The starting design was an 89-residue minibinder directed against a DUF4806 domain-containing protein from Aedes albopictus.

Target sequence: MGDHRNIPTHIRRLFSDRSLENYTYHGVNNPQYPRKAMKDYDIFTNCLLVAWEDDGITADELRMSLIKATQKAKQHLSSARYYKRYREQLLEKRKASWKSKKFISE

Starting binder sequence: MSKLDKLIDRLAESAENHPEQFKDLEFADDTDEKELAEIKEKMKSGEIKPSLEKALEIIVKSAKKGAKEEGMNPAEYLLKKLKKAKSAQ

Structure prediction before any mutation:
């Protein structure tokens, strides 16, 4: 329970979900789907600690908040891709139904 | 040195020493320009005293907006503005 102040939400206000999607905290060395390591980026580690210094946030609590922020970003983009495909399927069904109705009414 | 000055100095150091890390990042960009301007004005007048995390949000979003307007990388814009602010001392 390391999130006292909605830090993951604030992180997502700083960085786009598309950018955060490309990261994990430790990184992933997969040539097909690489993930950059947040722990190696000065802005994620040192600059953010300064930003929350007065709240007493530890490096470990910030680490957990970064992990949650990337998870939320990935979940959001995954949902968006799913609903985009679902909407496209509905449009194809409506186009097929419209063609059937046009054919019958002639 | 104020805590805001410490944050600004740390960001400038990061942008100077690690500009490639800033090129890889896309800052969030759906800020209402009126809201941003209002918060900046309230901070200057002393009406509000922002937390450091709010100050960071304002700095980053202002840099994205300014960099877009000047057609430059946000890291380059941020470093330019922070160096100018320091030299005005």
């Amino acid at each position: 329970m390391g999130d006292h102040r909605n830090i993951p939400t604030h992180i997502r206000r700083l960085f786009s979900d598309r950018s955060l999607e490309n990261y994990t905290y430790h990184g992933v060395n997969n040539p097909q789907y690489p993930r950059k390591a947040m722990k190696d980026y000065d802005i994620f580690t040192n600059c953010l600690l300064v930003a929350w210094e007065d709240d007493g946030i530890t490096a470990d609590e910030l680490r957990m908040s970064l992990i949650k922020a990337t998870q939320k970003a990935k979940q959001h983009l995954s949902s968006a891709r799913y609903y985009k495909r679902y909407r496209e399927q509905l449009l194809e069904k409506r186009k097929a139904s419209w063609k059937s109705k046009k054919f019958i009414s002639e | 040195m104020s805590k805001l000055d410490k944050l600004i100095d740390r960001l400038a150091e990061s942008a100077e020493n690690h500009p490639e890390q800033f090129k890889d990042l896309e800052f969030a960009d759906d800020t209402d320009e009126k809201e941003l301007a209002e918060i900046k004005e309230k901070m200057k007048s002393g009406e509000i005293k922002p937390s450091l995390e709010k100050a960071l949000e304002i700095i980053v979003k202002s840099a994205k907006k300014g960099a877009k307007e000047e057609g430059m990388n946000p890291a380059e814009y941020l470093l330019k503005k922070l160096k100018k602010a320091k030299s005005a001392q």

The binder's first helix lay along the target surface running from D42 to D54, with binder L7 and L11 against a nonpolar patch formed by target C47, V50 and A51. Its second helix met target K36 and Y41. The following loop, binder L25 to A28, packed around target F15 and made backbone hydrogen bonds with target L14 and S16. The fourth helix covered target L14, A51 and W52.

All structures and outcomes here were computed, and none was tested experimentally. Each candidate was built from the incumbent, the best design so far, and compared with it.

## Candidate 1

Together, L7F, R10Q and E26Q were predicted to be damaging. No reliable complex emerged, so only the old contacts offered clues. Binder R10 had formed a salt bridge with target D42, and binder E26 another with target R18; neutral glutamine could preserve neither. F7 also added bulk where leucine had met target V50 and A51.

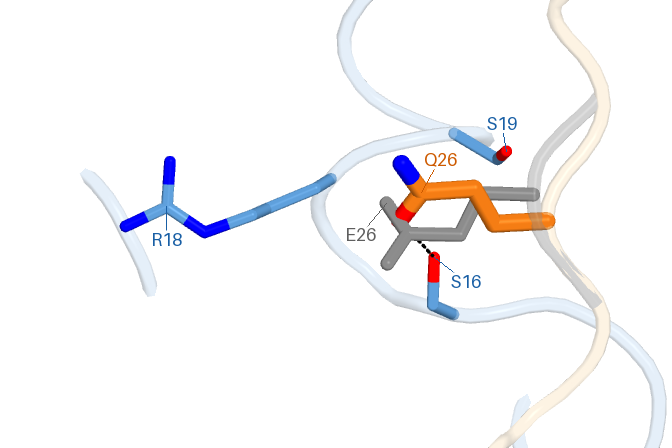
E26Q beside target S16, R18 and S19, with the old side chain gray, the new one orange and target residues blue. In every panel, a dashed line is a polar contact in that particular model; the text follows the consensus of the predictions, so the two can differ.

## Candidate 2

With R10N, F27V and A28N, predicted affinity decreased. The binder could not be placed with confidence. Its F27 had rested on target F15, and A28 against target R13, L14 and F15. Shrinking the aromatic residue may have weakened this packing, although the other substitutions could also have contributed.

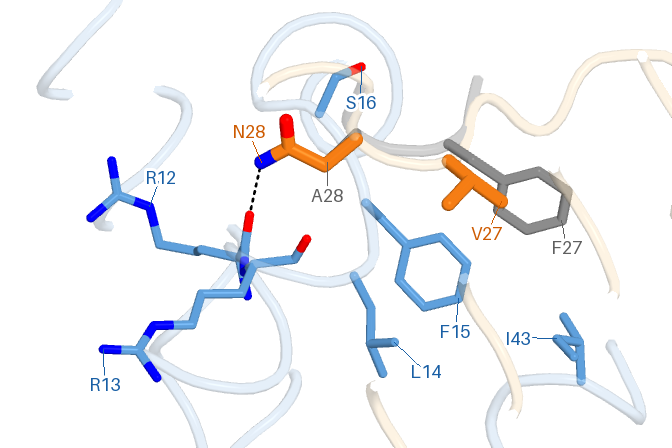
A28N and F27V near target R13, L14, F15 and I43.

## Candidate 3

R10K, S14A and A28P were predicted to be tolerated, ranking about level with the incumbent, which was kept. Binder K10 lost the salt bridge to target D42, and A14 lost the hydrogen bond to it. Proline, lacking an amide hydrogen, gave up the backbone bond to target L14 but extended its packing to target S16. These polar contacts appeared dispensable in this combination.

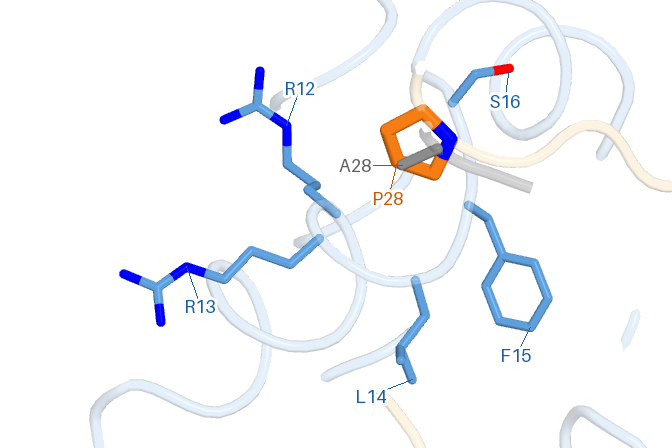
A28P alongside target R13, L14, F15 and S16.

## Candidate 4

Predicted affinity fell with L11F, E53R and L56Q. The modelled arrangement was too uncertain to interpret. Binder L11 had contacted target C47, E53 had lain against target W52, and L56 had covered target L14 and A51. Polar glutamine was plausibly a poor match for that last surface, but the accompanying enlargement and charge reversal obscured the cause.

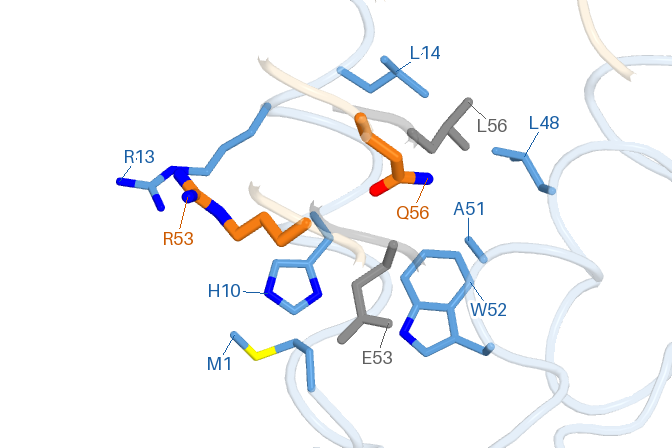
E53R and L56Q near target H10, L14, A51 and W52.

## Candidate 5

The combination of Q21E, E26I and L52K was predicted to be damaging, and gave no dependable pose. Binder Q21 had hydrogen-bonded to the backbone of target D40 and D42, where glutamate would bring a like charge and no side-chain donor. Isoleucine could not reproduce the salt bridge from binder E26 to target R18, while lysine replaced a leucine touching target A51.

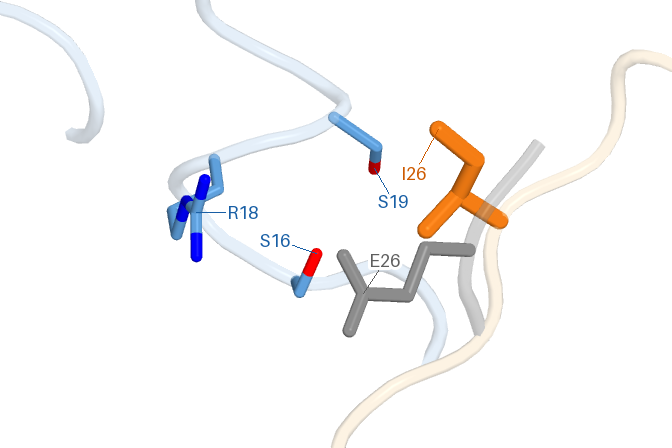
E26I next to target S16, R18 and S19.

## Candidate 6

L7I, A28S and L52E left predicted affinity essentially unchanged and were not carried forward. Binder I7 retained target V50 but lost A51. Binder S28 kept the backbone bond to target L14, as serine can, while losing target F15. Binder E52 still packed against target A51 despite approaching the acidic target D54, suggesting that this position did not strictly require a hydrophobic residue.

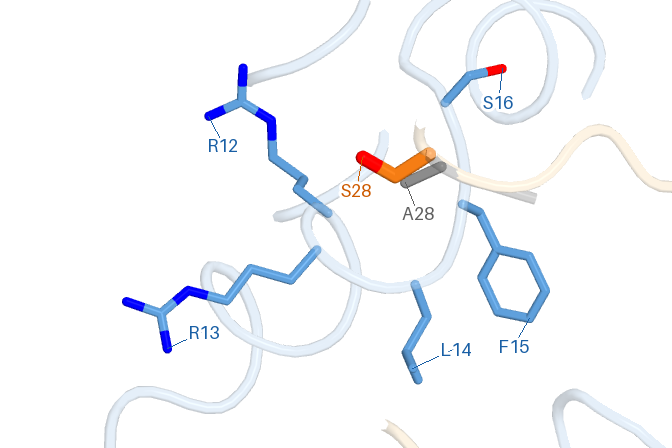
A28S beside target R13, L14, F15 and S16.

## Candidate 7

Introducing E57H, V60N and K61E decreased predicted affinity. No trustworthy interface was obtained. Binder E57 had packed against target L14, while V60 and K61 had only grazed target L14 and R13, respectively. Such modest contacts did not readily explain the loss.

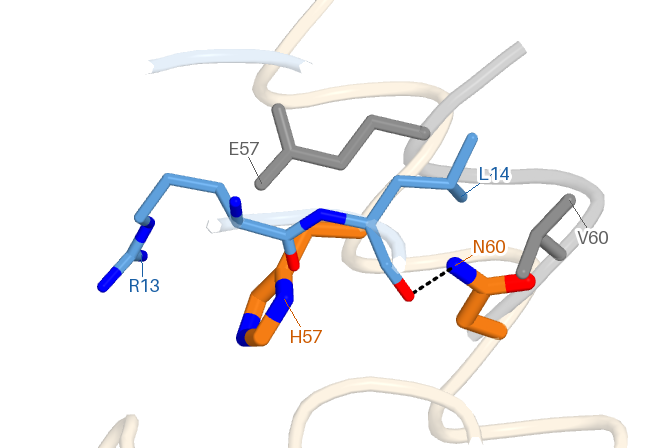
E57H and V60N near target R13 and L14.

## Candidate 8

L11V, E53K and E57K were predicted to be damaging, with the binder's position left unresolved. Valine shortened the side chain that had reached target C47. Although E53K removed an acid near target D55, the lysines also put positive charge on a helix close to target R13, a possible source of repulsion.

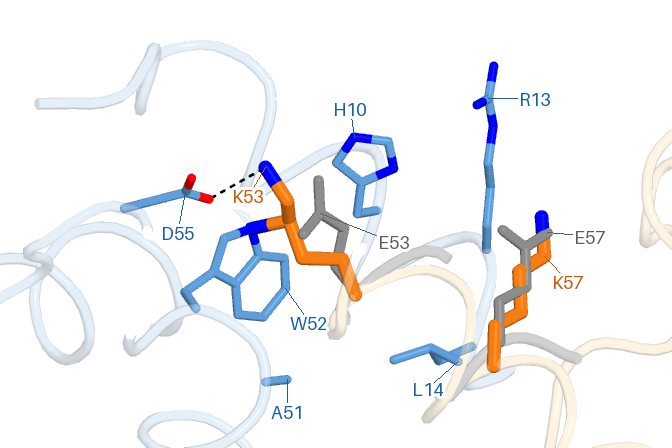
E53K and E57K among target R13, L14, W52 and D55.

## Candidate 9

With K3R, L52I and K64I, predicted affinity increased greatly. Binder K3 had formed a salt bridge with target D54. Arginine still packed there, but paired with target D55 and hydrogen-bonded to the backbone of target A51, while binder K6 took up the bridge to D54. Binder I52 maintained contact with target A51, and position 64 had no persistent target contact before or after.

Arginine's broad guanidinium group, able to engage several acceptors, offered a plausible explanation, though it was not tested alone. All three substitutions were carried forward in the new incumbent.

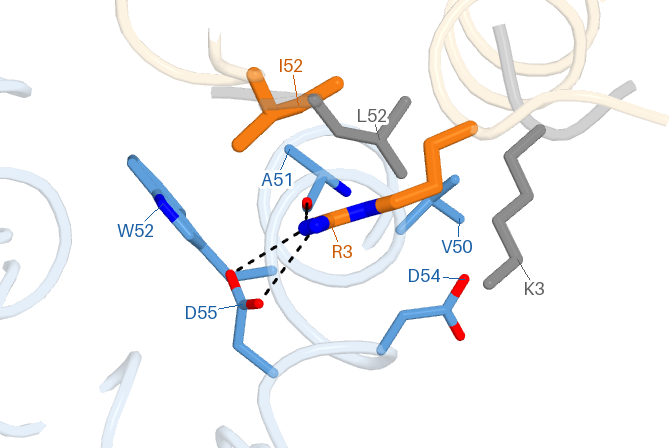
K3R and L52I beside target A51, W52, D54 and D55.

## Candidate 10

R10L, L11I and A28K were predicted to be strongly damaging. Binder L10 kept its packing on target C47 and V50 without the bridge to D42, and I11 additionally reached target I43. Binder K28 retained its backbone bond but placed a positive side chain against target R13. That pairing, or the loss of binder K6's bridge to target D54, may have outweighed the added packing.

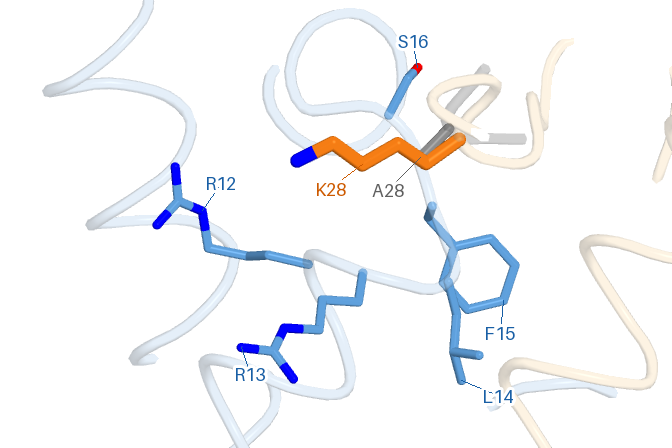
A28K next to target R13, L14, F15 and S16.

## Candidate 11

The set R10A, A28Y and L56M was predicted to be advantageous. Binder A10 surrendered the bridge to target D42 but still touched C47 and V50. Where alanine at position 28 had packed only on target F15, tyrosine covered R13, L14 and F15, keeping the backbone bond to L14. Flexible M56 added target A51 to leucine's contacts with target L14 and W52.

Fuller coverage around target L14 probably helped, although no substitution could be credited individually. This candidate became the incumbent, retaining all three.

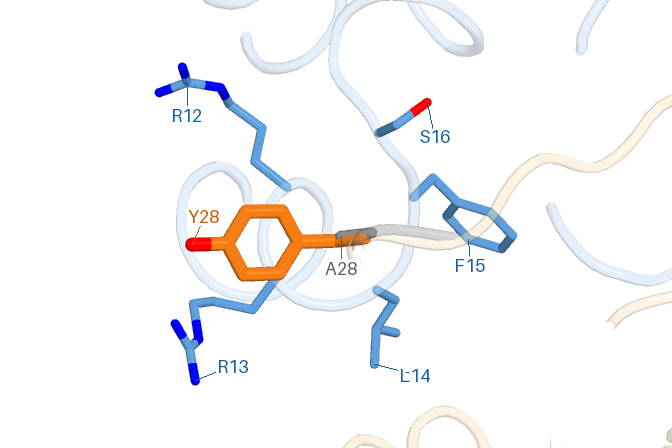
A28Y alongside target R13, L14, F15 and S16.

## Candidate 12

Predicted affinity dropped sharply with L11W, D24W and E26Q. No credible binding mode was found. Binder D24 had made a salt bridge with target K36 and a hydrogen bond with target Y41, a polar arrangement tryptophan could not duplicate. The other tryptophan may have crowded target I43 and C47, while Q26 altered the loop beside target S16.

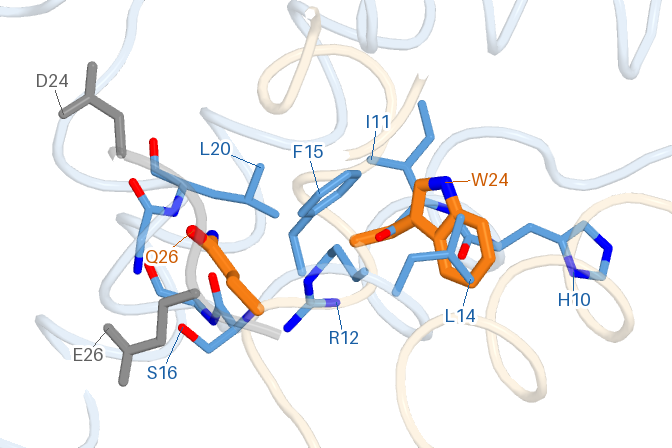
D24W and E26Q, with the variant laid onto the earlier pose, near target L14, F15, S16 and S19.

## Candidate 13

L4F, F27L and A85R were predicted to be severely damaging. Binder positions 4 and 85 made no lasting target contact in either form. Leucine at 27 still met target F15, but binder D24 lost its backbone bond to target Y23 and its packing on target K36. The aromatic ring may have supported the loop's placement, though effects from the other sites remained possible.

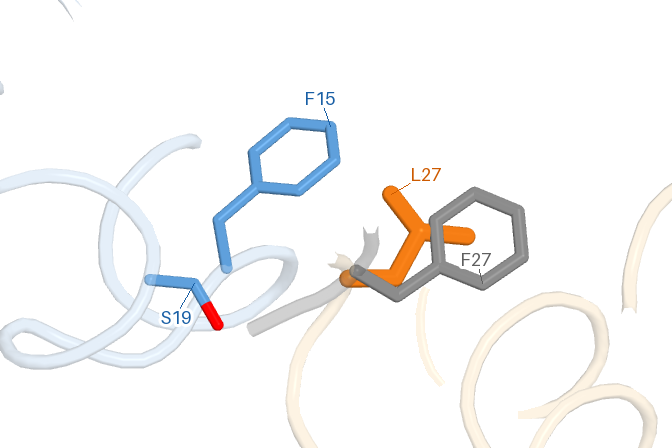
F27L near target F15 and S19, with the old binder laid onto the new pose.

## Candidate 14

A large decrease in predicted affinity followed L7F, F27L and E41A. Binder F7 packed against target C47 and A51, which leucine had only brushed. Binder L27 remained on target F15, and binder position 41 had no stable target contact. The contacts did not explain the decline, but the recurrence of F27L cast suspicion on removing that ring.

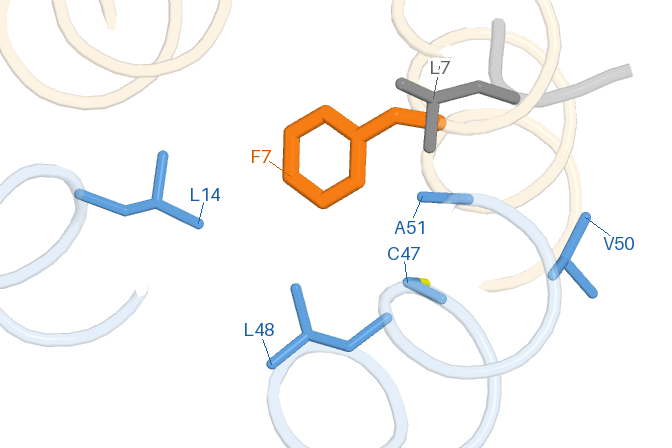
L7F beside target C47, V50 and A51.

## Candidate 15

E26F, F27L and E57K were predicted to be highly damaging, and the complex could not be modelled reliably. In the incumbent, binder E57 formed a salt bridge with target R13, which lysine would turn into a pairing of like charges. The other substitutions altered the loop that had lain against target F15, S16 and S19.

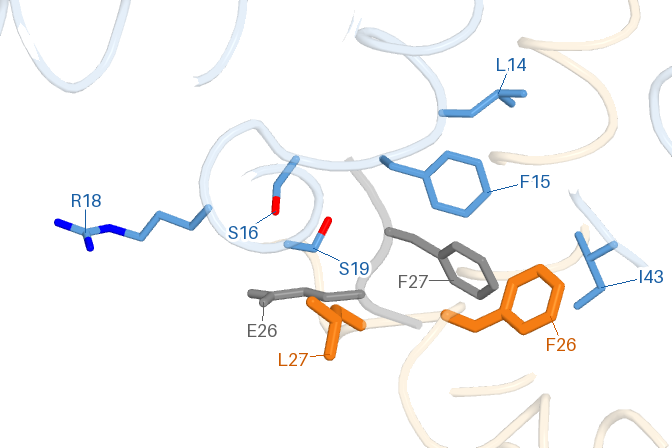
E26F and F27L near target F15, S16, R18 and S19.

## Candidate 16

Combining D24Q, L25M and E26A markedly decreased predicted affinity. Binder Q24 exchanged the salt bridge with target K36 for a backbone hydrogen bond and lost the bond to target Y41. Binder M25 kept target I43 and F44 but traded F15 for Y41. Binder A26 remained bonded to target S19 but not S16. Together these changes suggested a loosened hold on the target's loop.

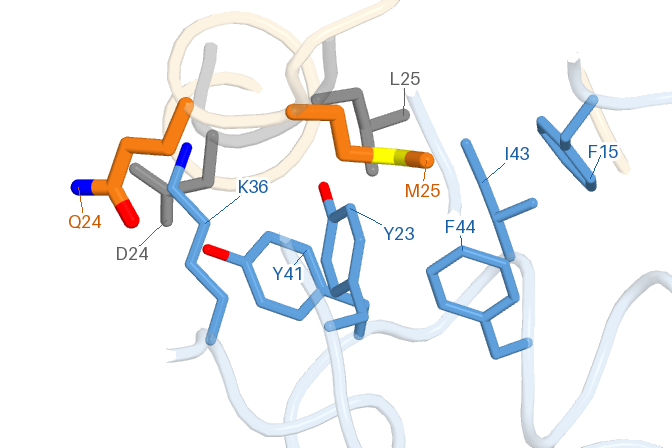
L25M and D24Q near target F15, K36, Y41 and I43, with the old binder laid onto the new pose.

## Candidate 17

D24W, Y28E and E53Y were predicted to be very damaging. Binder W24 hydrogen-bonded to target S19 and Y23 but lost the bridge to K36. Binder E28 packed only on target S16, abandoning tyrosine's packing and its backbone bond to target L14. Binder Y53 gained bonds to the backbone of target H10 and A51, yet forfeited glutamate's bridge to target R5. The new contacts apparently could not replace the old ones.

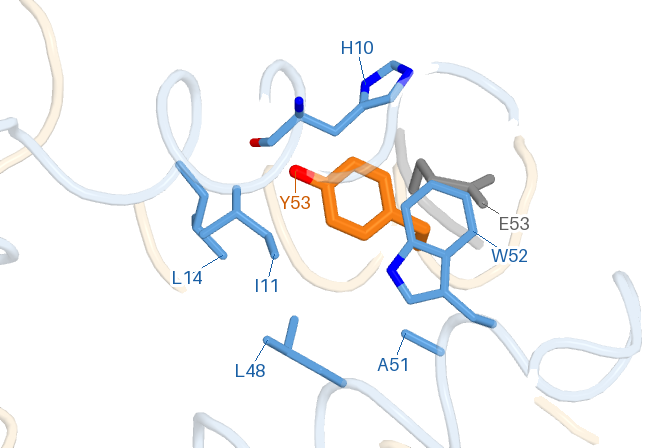
E53Y among target H10, L14, A51 and W52, with the old binder laid onto the new pose.

## Candidate 18

With R3H, L25K and Y28F, predicted affinity decreased steeply. The binder's placement was uncertain. Shorter, largely neutral histidine was unlikely to preserve arginine's bridge to target D55. Lysine brought charge to a site where leucine had packed among target F15, I43 and F44. Phenylalanine removed only a hydroxyl, whose importance could not be separated from these changes.

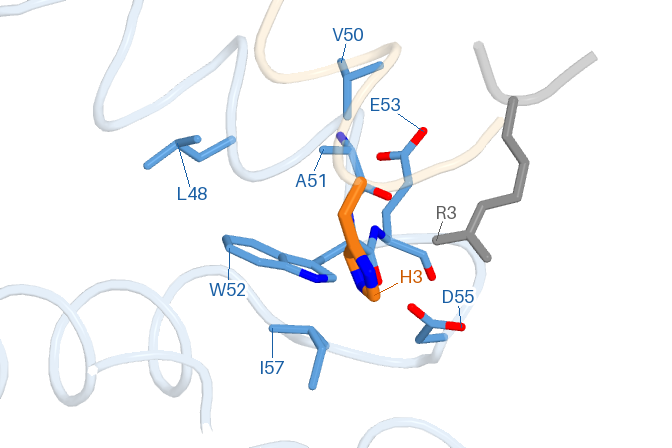
R3H near target A51, W52 and D55, with the variant laid onto the earlier pose.

## The resulting design

Candidate 11 was the best overall, carrying K3R, R10A, A28Y, L52I, L56M and K64I. Its interface was modelled with confidence, and its predicted affinity was far greater than that of the starting design.

Final binder sequence: MSRLDKLIDALAESAENHPEQFKDLEFYDDTDEKELAEIKEKMKSGEIKPSIEKAMEIIVKSAIKGAKEEGMNPAEYLLKKLKKAKSAQ

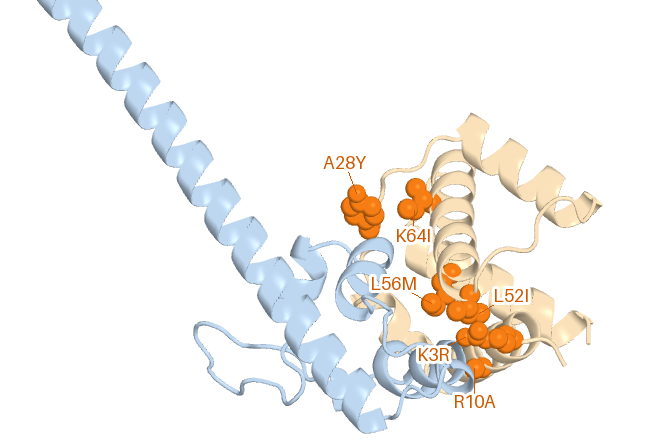
The whole final complex, with the target pale blue, the binder pale orange and side chains that differ from the start shown as orange spheres.

## What the target wanted

The predictions favored a binder loop paired by its backbone with target L14 and S16 and supported by hydrophobic side chains: leucine at 25 among target F15, I43 and F44, phenylalanine at 27 on F15, and tyrosine at 28 across R13 to F15. Beside the loop, they favored methionine at 56 over target L14, A51 and W52, and leucine at 11 against target I43 and C47. Binder position 10 could be as small as alanine and did not require its salt bridge.

Around this packing, the predictions favored complementary charges: binder R3 and K6 toward target D55 and D54, and binder D24, E53 and E57 toward target K36, R5 and R13, respectively. Every candidate that replaced binder E26 also fared worse.

The changes to avoid, on these predictions, were shrinking binder F27, adding aromatic bulk at 7 or 11, introducing charge at 25 or 28, and removing the acids at 24, 26, 53 or 57. Because substitutions were always made in groups, these preferences remained inferences from computed patterns.